# Side-chain swaps in a nanobody against an amino-acid N-acetyltransferase

The target is an amino-acid N-acetyltransferase from *Acetobacteroides*, possibly a single domain of the enzyme.

Target sequence: MNISIDPVRPESIEEVKSLLAANNLPTADISDDAVLLFEARQSNEQVGTIGLEKYDGAGLIRSLAVKDGLKGLGIGEKLVNHLLDYCASEQVTELYLLTTTTEKYFEKFGFQQISRDMVSEEIRQTREFKDICPCSAVVMHKPL

The site combines strand residues (Pro7, Leu36, Phe38, Lys54), a helix face (His82, Tyr86, Ser89, Glu90), a short helical stretch (Pro10, Glu11) and an acidic loop (Asp32, Asp33).

Starting nanobody: EVQLVESGGGLVQAGGSLRLSCVASGITSISRNMAWYRQPPGNERDWVATIIGRSGYYADSVKGRFTVSRDNAKNTLYLQMNSLEPEDTATYYCWDKKNSIWGQGTLVTVSS

Co-folded model of the target and the binder:
């Protein structure tokens, strides 16, 4: 099965919001200029998303979602790998993410847990980072 | 106040090339996320290519033939179209994500 991964287009944004909401992920700020979204499609059906906020040489991964019923089929891995390739081509030298439930998943991509005070100042100032409760979220980091 | 103006369209023989330009005014810099769409006669607008930073993404129908690029100093987005085919005939539009605006379009006609 062919999975294509491309930037979210204006005609797809409502479909993205539905997928994110179904995964209990924020939708209010995904149209902000700082938020870059990619979508995965199979036979013209949206099957997943991943997002990035880029701040000079650092990036914050967010909005990773896979359609219910299609989890466990490698779609999330394809989305993460695509984002890693994109970041390499755009001179991003480190990536962060915040998670409550998926830290072991990201370890296979080379992310490691770090303390919040090790995070770059630009990332600490993002709404995604500021709005997450420290006691419930793990900060993961990967140098590129 | 922000406006996008496409140019460079015209009549070209199959197998030929054209370079489209999209110049932005009313801003200090074009957004990181810019795109080209096209509307064939009597059809809906179709996605052609997107550039984000320096990374280009393409519809399957144009991969290998079209290249999107940007010149931030000139506030300009480009689409280099090579090996043109009659099915590439369309009005081409640029789109700016940050400002959510479309250009007026430039017509490309590819004759057999």
């Amino acid at each position: 099965m062919n999975i294509s991964i491309d930037p979210v287009r204006p005609e797809s944004i409502e479909e993205v919001k539905s997928l994110l909401a179904a995964n209990n992920l924020p939708t209010a700020d995904i149209s902000d200029d700082a938020v870059l979204l990619f979508e995965a499609r199979q036979s013209n059906e949206q099957v997943g998303t991943i997002g990035l906020e880029k701040y000079d040489g650092a990036g914050l991964i967010r909005s990773l979602a896979v359609k219910d019923g299609l989890k466990g089929l490698g779609i999330g891995e394809k989305l993460v790998n695509h984002l890693l390739d994109y970041c390499a081509s755009e001179q991003v030298t480190e990536l962060y993410l915040l998670t409550t439930t998926t830290e072991k998943y990201f370890e296979k991509f080379g992310f490691q847990q770090i303390s919040r005070d090790m995070v770059s100042e630009e990332i600490r100032q993002t709404r995604e980072f500021k709005d997450i409760c420290p006691c419930s979220a793990v900060v993961m980091h990967k140098p590129l | 106040e922000v406006q996008l103006v496409e140019s460079g369209g015209g009549l070209v023989q199959a197998g030929g090339s054209l370079r489209l330009s999209c110049v932005a005014s009313g801003i200090t810099s074009i957004s990181r996320n810019m795109a080209w769409y096209r509307q064939p006669p009597g059809n809906e607008r179709d996605w052609v290519a997107t550039i984000i930073g320096r990374s280009g993404y393409y519809a399957d129908s144009v991969k290998g033939r079209f290249t999107v690029s940007r010149d931030n100093a000139k506030n300009t987005l480009y689409l280099q179209m090579n090996s043109l085919e009659p099915e590439d005939t369309a009005t081409y539009y640029c789109w700016d994500k940050k400002n959510s605006i479309w250009g007026q379009g430039t017509l490309v006609t590819v004759s057999s």

Residues are numbered sequentially along each chain, not by an antibody scheme. All structures and outcomes here are model predictions, and none comes from experiment. Each trial alters the reference, meaning the best design so far, and swaps always refer to the binder.

## Trial 1

Swap in Ser31 to Asn, Arg32 to His, Ser55 to His and Tyr57 to Phe, and the nanobody ends up a far weaker predicted binder. The variant cannot be placed reliably, so its contacts are unknown. In the reference, binder Arg32, Ser55 and Tyr57 all form polar bonds with the target helix, while Ser31 only grazes target Asp33. Disturbing several bonds together may be costly, but no single swap can be blamed.

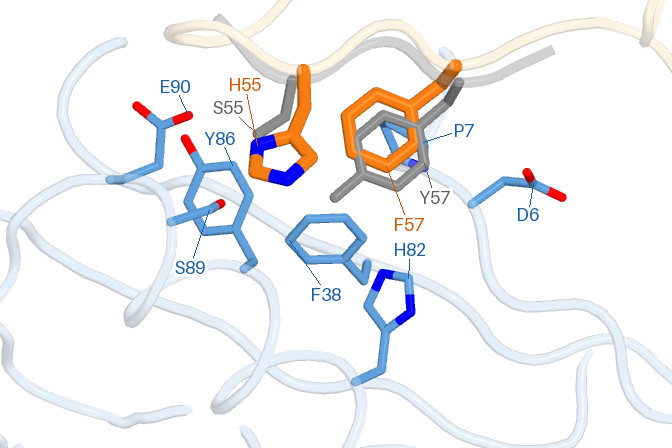
Tyr57 to Phe and Ser55 to His near target His82, Tyr86 and Glu90, with old side chains gray, new ones orange and target residues blue. These views use one predicted model apiece and draw its polar contacts as dashes; a bond that most other predictions lack is treated as absent in the text.

## Trial 2

Predicted binding by the variant carrying Ser31 to His, Ile52 to Pro, Gly53 to Ser and Trp95 to Phe trails that of the reference by a wide margin. Again no dependable pose emerges. Binder Ile52 in CDR2 normally rests on target Pro7, Leu36 and Tyr86, and Trp95 in CDR3 on target Pro10. Both nonpolar contacts may suffer, although the four effects cannot be separated.

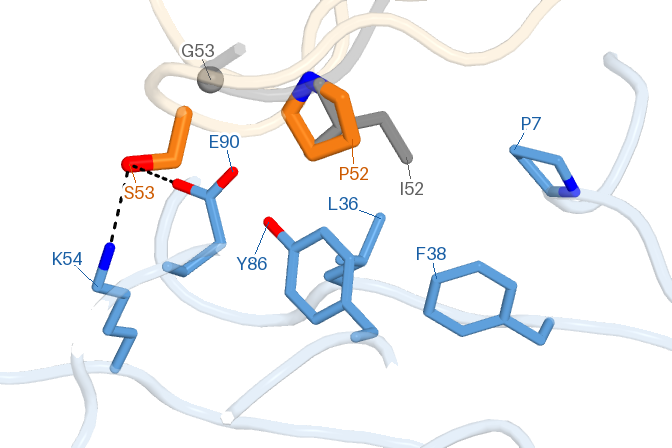
Ile52 to Pro and Gly53 to Ser near target Pro7, Leu36, Tyr86 and Glu90.

## Trial 3

The predicted effect of Asn33 to Gln is that binding gets much stronger. This CDR1 asparagine only brushes target Leu36, whereas glutamine, one methylene longer, hydrogen-bonds to the backbone of target Val8.

Neighbouring binder Arg32 gives up its bonds to target Tyr86 and Glu90, sheds a like-charge approach to Lys54, and instead bonds with Asp33 and the Lys54 backbone. Binder Tyr37 also settles on target Pro10. The gain plausibly reflects both the longer reach and this rearrangement. Gln33 is carried forward.

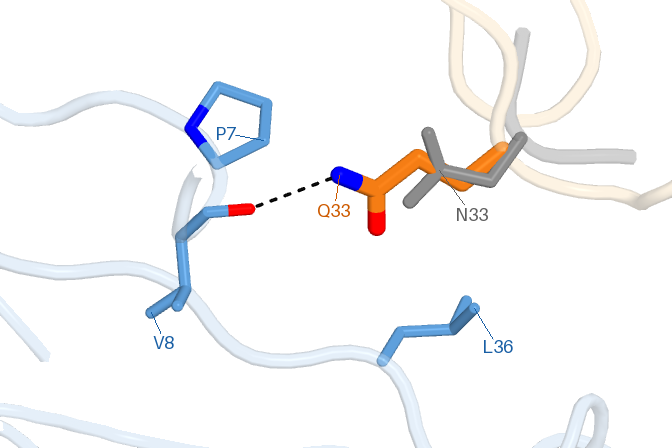
Asn33 to Gln beside target Pro7, Val8 and Leu36.

## Trial 4

Should Thr50 to Asn, Gly53 to Pro, Arg54 to Lys and Lys97 to Pro be made, recognition of the target is predicted to deteriorate sharply. No trustworthy pose is found. Proline cannot reproduce the hydrogen bonds from the Lys97 side chain to the backbone of target Asp32 and Val35, and two new prolines could distort the binder's loops. Either explanation remains conjecture.

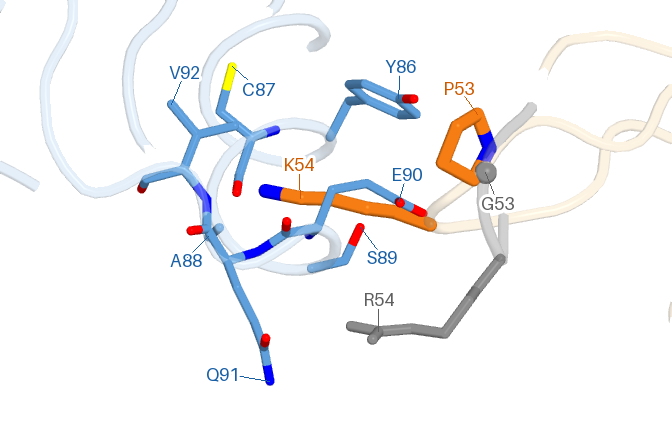
Arg54 to Lys and Gly53 to Pro near target Tyr86, Ser89 and Glu90, with the variant laid onto the earlier design's pose.

## Trial 5

The Arg54 to Lys variant is assessed here alone, and its predicted binding is on par with that of the reference. Lysine loses arginine's hydrogen bond to the backbone of target Ser89, but lies against Glu90 and keeps the main-chain bond to it. The Ser89 bond thus appears dispensable, and this swap by itself is unlikely to explain trial 4. Arg54 stays.

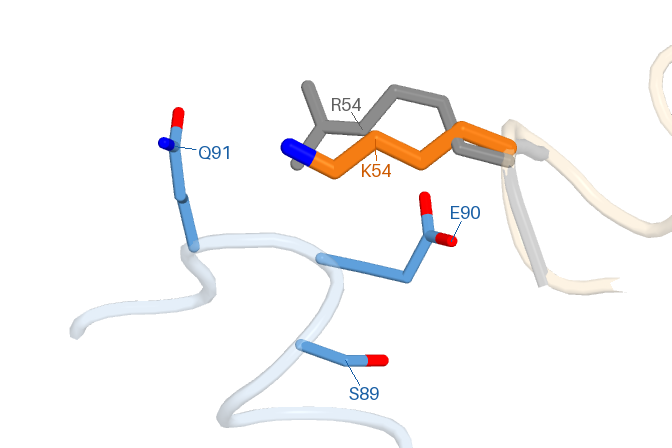
Arg54 to Lys beside target Ser89, Glu90 and Gln91.

## Trial 6

With Ser55 to Ala, predicted binding stays put. Removing this CDR2 hydroxyl removes hydrogen bonds to target Ser89 and Glu90, while the contact with Tyr86 and the main-chain bond to Glu90 survive. Water may readily replace the lost partner. Ser55 is retained.

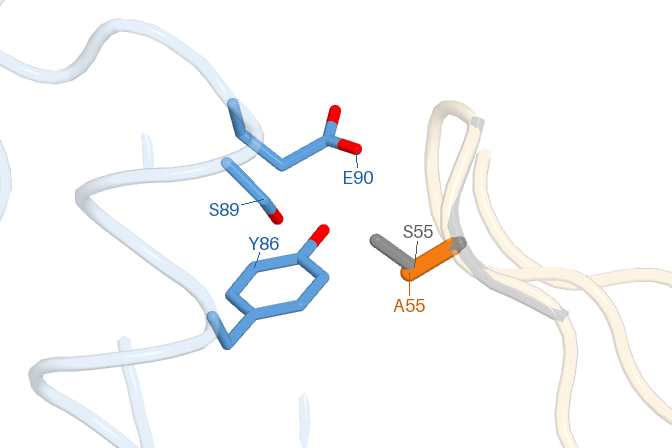
Ser55 to Ala beside target Tyr86, Ser89 and Glu90.

## Trial 7

Swap in Ile52 to Val and the nanobody ends up a stronger predicted binder. Valine still covers target Pro7, Leu36 and Tyr86, loses Phe38, and gains a hydrogen bond from its backbone to Tyr86. Binder Tyr57 adds a contact with target Asp6. The loop seems to sit more favorably, allowing the new bond while keeping most of its nonpolar contact. Val52 joins the reference.

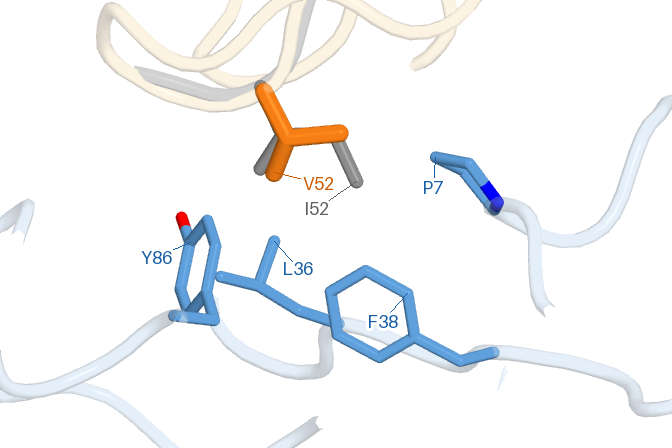
Ile52 to Val among target Pro7, Leu36, Phe38 and Tyr86.

## Trial 8

Predicted binding by the variant with Ile30 to Leu, Ser31 to Pro, Gly53 to Val and Lys98 to Ser surpasses that of the reference. Where binder Gly53 hardly met the target, valine lies against Leu36 and Glu90. Pro31 forfeits serine's hydrogen bond to target Asp33, Ser98 touches Asp33 as lysine did, and position 30 still makes no lasting contact.

Binder Gln33 moves its bond from the backbone of target Val8 to that of Leu37, and Val52 reaches Phe38. Against this, binder Tyr37 loses its bond to target Glu11, and Arg32 again nears the positive Lys54. Filling the space at position 53 is a plausible benefit, but the swaps are not separated. All four are carried forward.

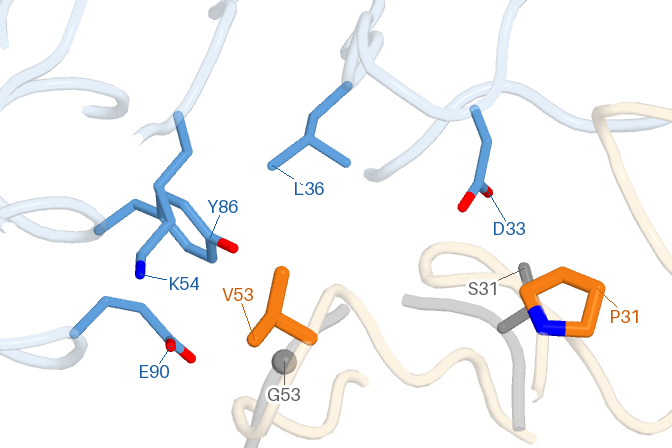
Gly53 to Val and Ser31 to Pro near target Asp33, Leu36 and Glu90.

## Trial 9

The expected effect of Ser55 to Trp is that binding gets weaker. Tryptophan leans on target Tyr86 and Ser89 but lacks serine's side-chain hydrogen bonds, and binder Arg54 loses its bond to the Glu90 backbone. Since alanine dropped the same serine bonds without evident cost, bulk against the helix is the likelier problem. Ser55 stays.

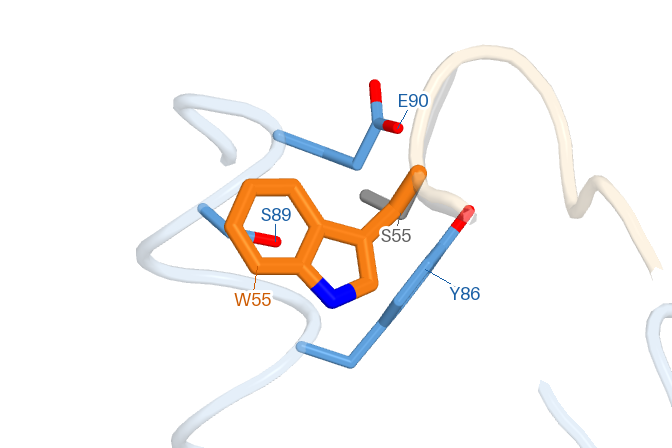
Ser55 to Trp against target Tyr86, Ser89 and Glu90.

## Trial 10

Should Gln33 to Met, Arg54 to Thr, Trp95 to Asp and Lys97 to Met be made, recognition is expected to deteriorate. The methionines trade hydrogen bonds to the target backbone for packing, Met33 on target Pro7 and Leu36, and Met97 on Pro10. Thr54 hydrogen-bonds to target Glu90 but cannot form the salt bridge that arginine now makes. Asp95 scarcely reaches target Pro10, whereas tryptophan covered both Arg9 and Pro10. Any of these losses could contribute, and the reference stands.

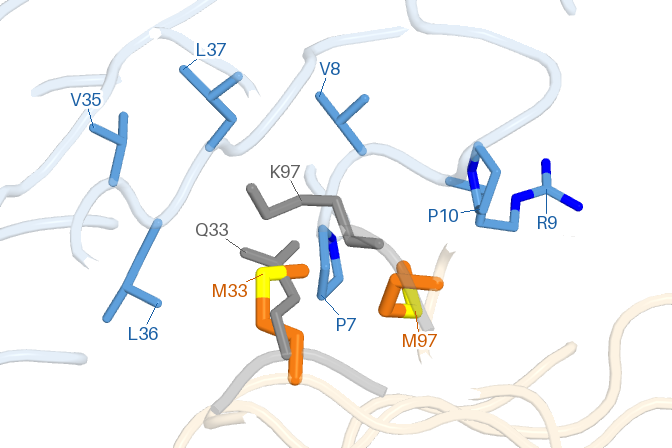
Gln33 to Met and Lys97 to Met near target Pro7, Pro10, Leu36 and Leu37.

## Trial 11

For Thr50 to Ser, the computed binding is on par with that of the reference. Both side chains rest on target Pro7 at the start of CDR2, so threonine's methyl group appears to add little. Thr50 remains.

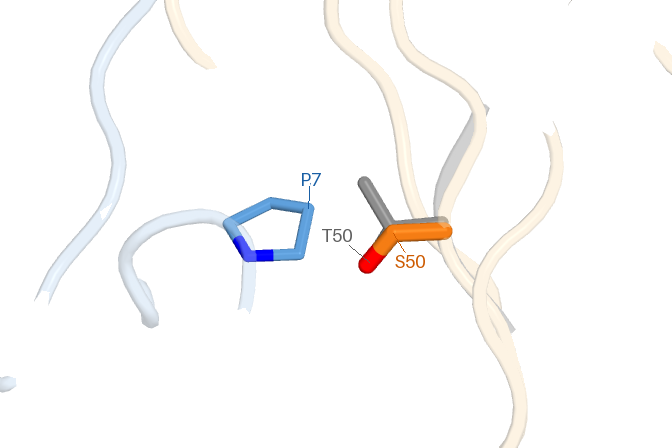
Thr50 to Ser beside target Pro7.

## Trial 12

With Lys97 to Leu, predicted binding goes down. This CDR3 lysine hydrogen-bonds to the backbone of target Ile30, Ser31, Asp32 and Val35, a loop whose carbonyl oxygens suit an ammonium group. Leucine offers only a nonpolar contact with target Ile13. This isolated swap suggests that the polar network matters, which may also bear on trials 4 and 10. Lys97 is kept.

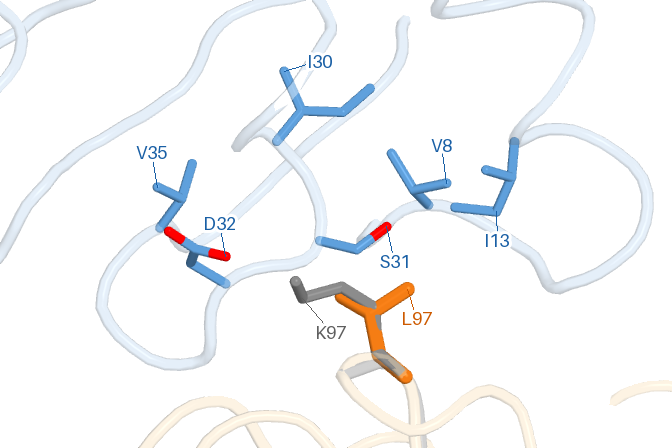
Lys97 to Leu near target Ile13, Ile30, Ser31, Asp32 and Val35.

## Trial 13

Swap in Val53 to Phe and the nanobody ends up a weaker predicted binder. The ring keeps contact with target Glu90 but meets Lys54 in place of Leu36, and binder Arg54 loses its bond to the Glu90 backbone. Binder Arg32 no longer crowds the charge of target Lys54, yet this does not compensate. Phenylalanine is probably too large to sit as valine does, and Val53 stays.

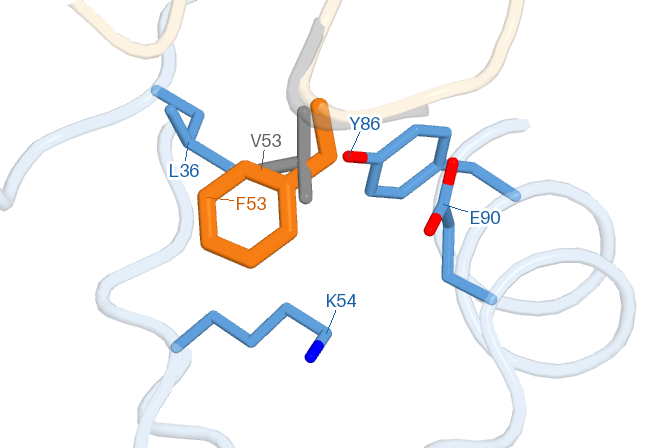
Val53 to Phe near target Leu36, Lys54, Tyr86 and Glu90.

## Trial 14

Predicted binding by the variant combining Thr50 to Tyr, Val52 to Pro, Val53 to Trp and Ser98 to Gly falls far behind that of the reference. Tyr50 still meets target Pro7, but Pro52 loses Pro7, Phe38 and the backbone bond to Tyr86. Trp53 leaves target Leu36 for Lys54 and Tyr86, and Gly98 retains little contact with Asp33. Binder Gln33 also shifts from target Leu37 to Asp33 and Val35. CDR2 appears to fit less well, though individual contributions are unresolved.

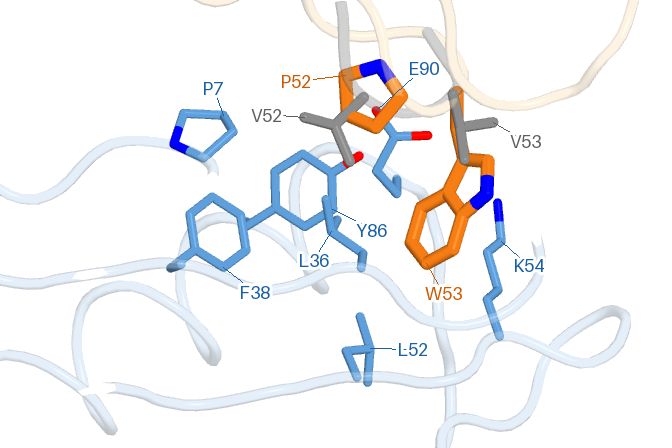
Val52 to Pro and Val53 to Trp near target Leu36, Lys54, Tyr86 and Glu90.

## Trial 15

The likely effect of Val52 to Met is that binding gets neither stronger nor weaker. Methionine preserves valine's contacts with target Pro7, Leu36, Phe38 and Tyr86, including the backbone bond, although binder Tyr57 loses its hydrogen bond to target His82. Small size alone therefore seems not to explain valine's advantage over isoleucine, and the shared backbone bond fits the results better. Val52 remains.

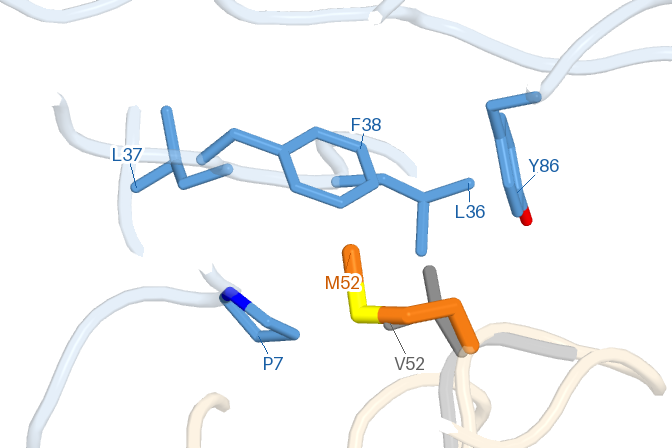
Val52 to Met among target Pro7, Leu36, Phe38 and Tyr86.

## Trial 16

Should Val52 to Pro be made alone, recognition is predicted to deteriorate greatly. Of valine's target partners only Leu36 remains, and the bond to Tyr86 disappears. Binder Val53 also loses target Leu36. Proline lacks a backbone NH and restricts the main chain, so it probably spoils both bonding and loop shape. It could account for much of the loss in trial 14, and perhaps in trial 2. The reference is unchanged.

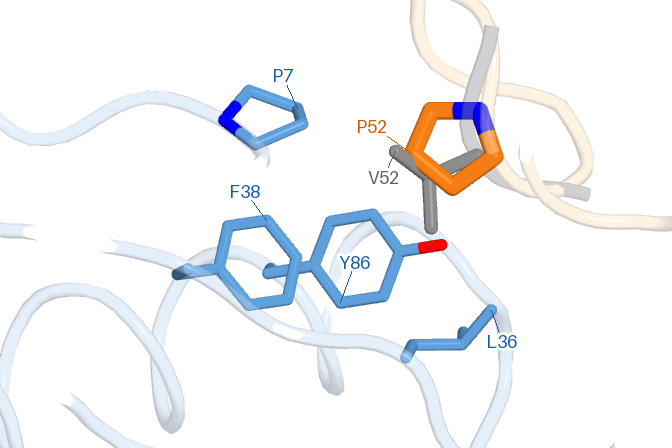
Val52 to Pro among target Pro7, Leu36, Phe38 and Tyr86.

## Best design

The best design is that of trial 8, which has a confidently modelled interface and is predicted to bind far better than the start. It carries Ile30 to Leu, Ser31 to Pro, Asn33 to Gln, Ile52 to Val, Gly53 to Val and Lys98 to Ser.

Final sequence: EVQLVESGGGLVQAGGSLRLSCVASGITSLPRQMAWYRQPPGNERDWVATIVVRSGYYADSVKGRFTVSRDNAKNTLYLQMNSLEPEDTATYYCWDKSNSIWGQGTLVTVSS

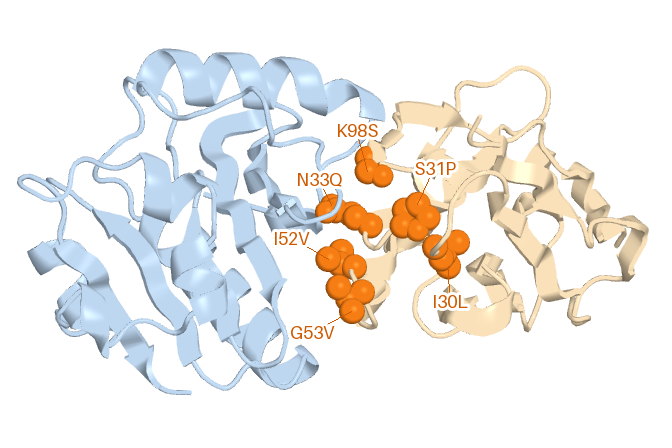
The whole final complex, with the target pale blue, the binder pale orange and side chains that differ from the start as orange spheres.

## What the target wants

The predictions favor a nonpolar CDR2 surface over target Pro7, Leu36, Phe38 and Tyr86, with Val or Met at binder position 52, a compact Val at 53 and a small Ser or Ala at 55. They also favor long polar side chains that reach the target backbone, namely Gln33 and Lys97. Position 50 accepts Thr or Ser, and position 54 Arg or Lys. Binder Tyr57 and Trp95 cover target Phe38 and Pro10 respectively, but neither is tested alone.

The predictions argue most strongly against proline at binder position 52, and also against large aromatic rings at 53 or 55 and a nonpolar replacement for Lys97.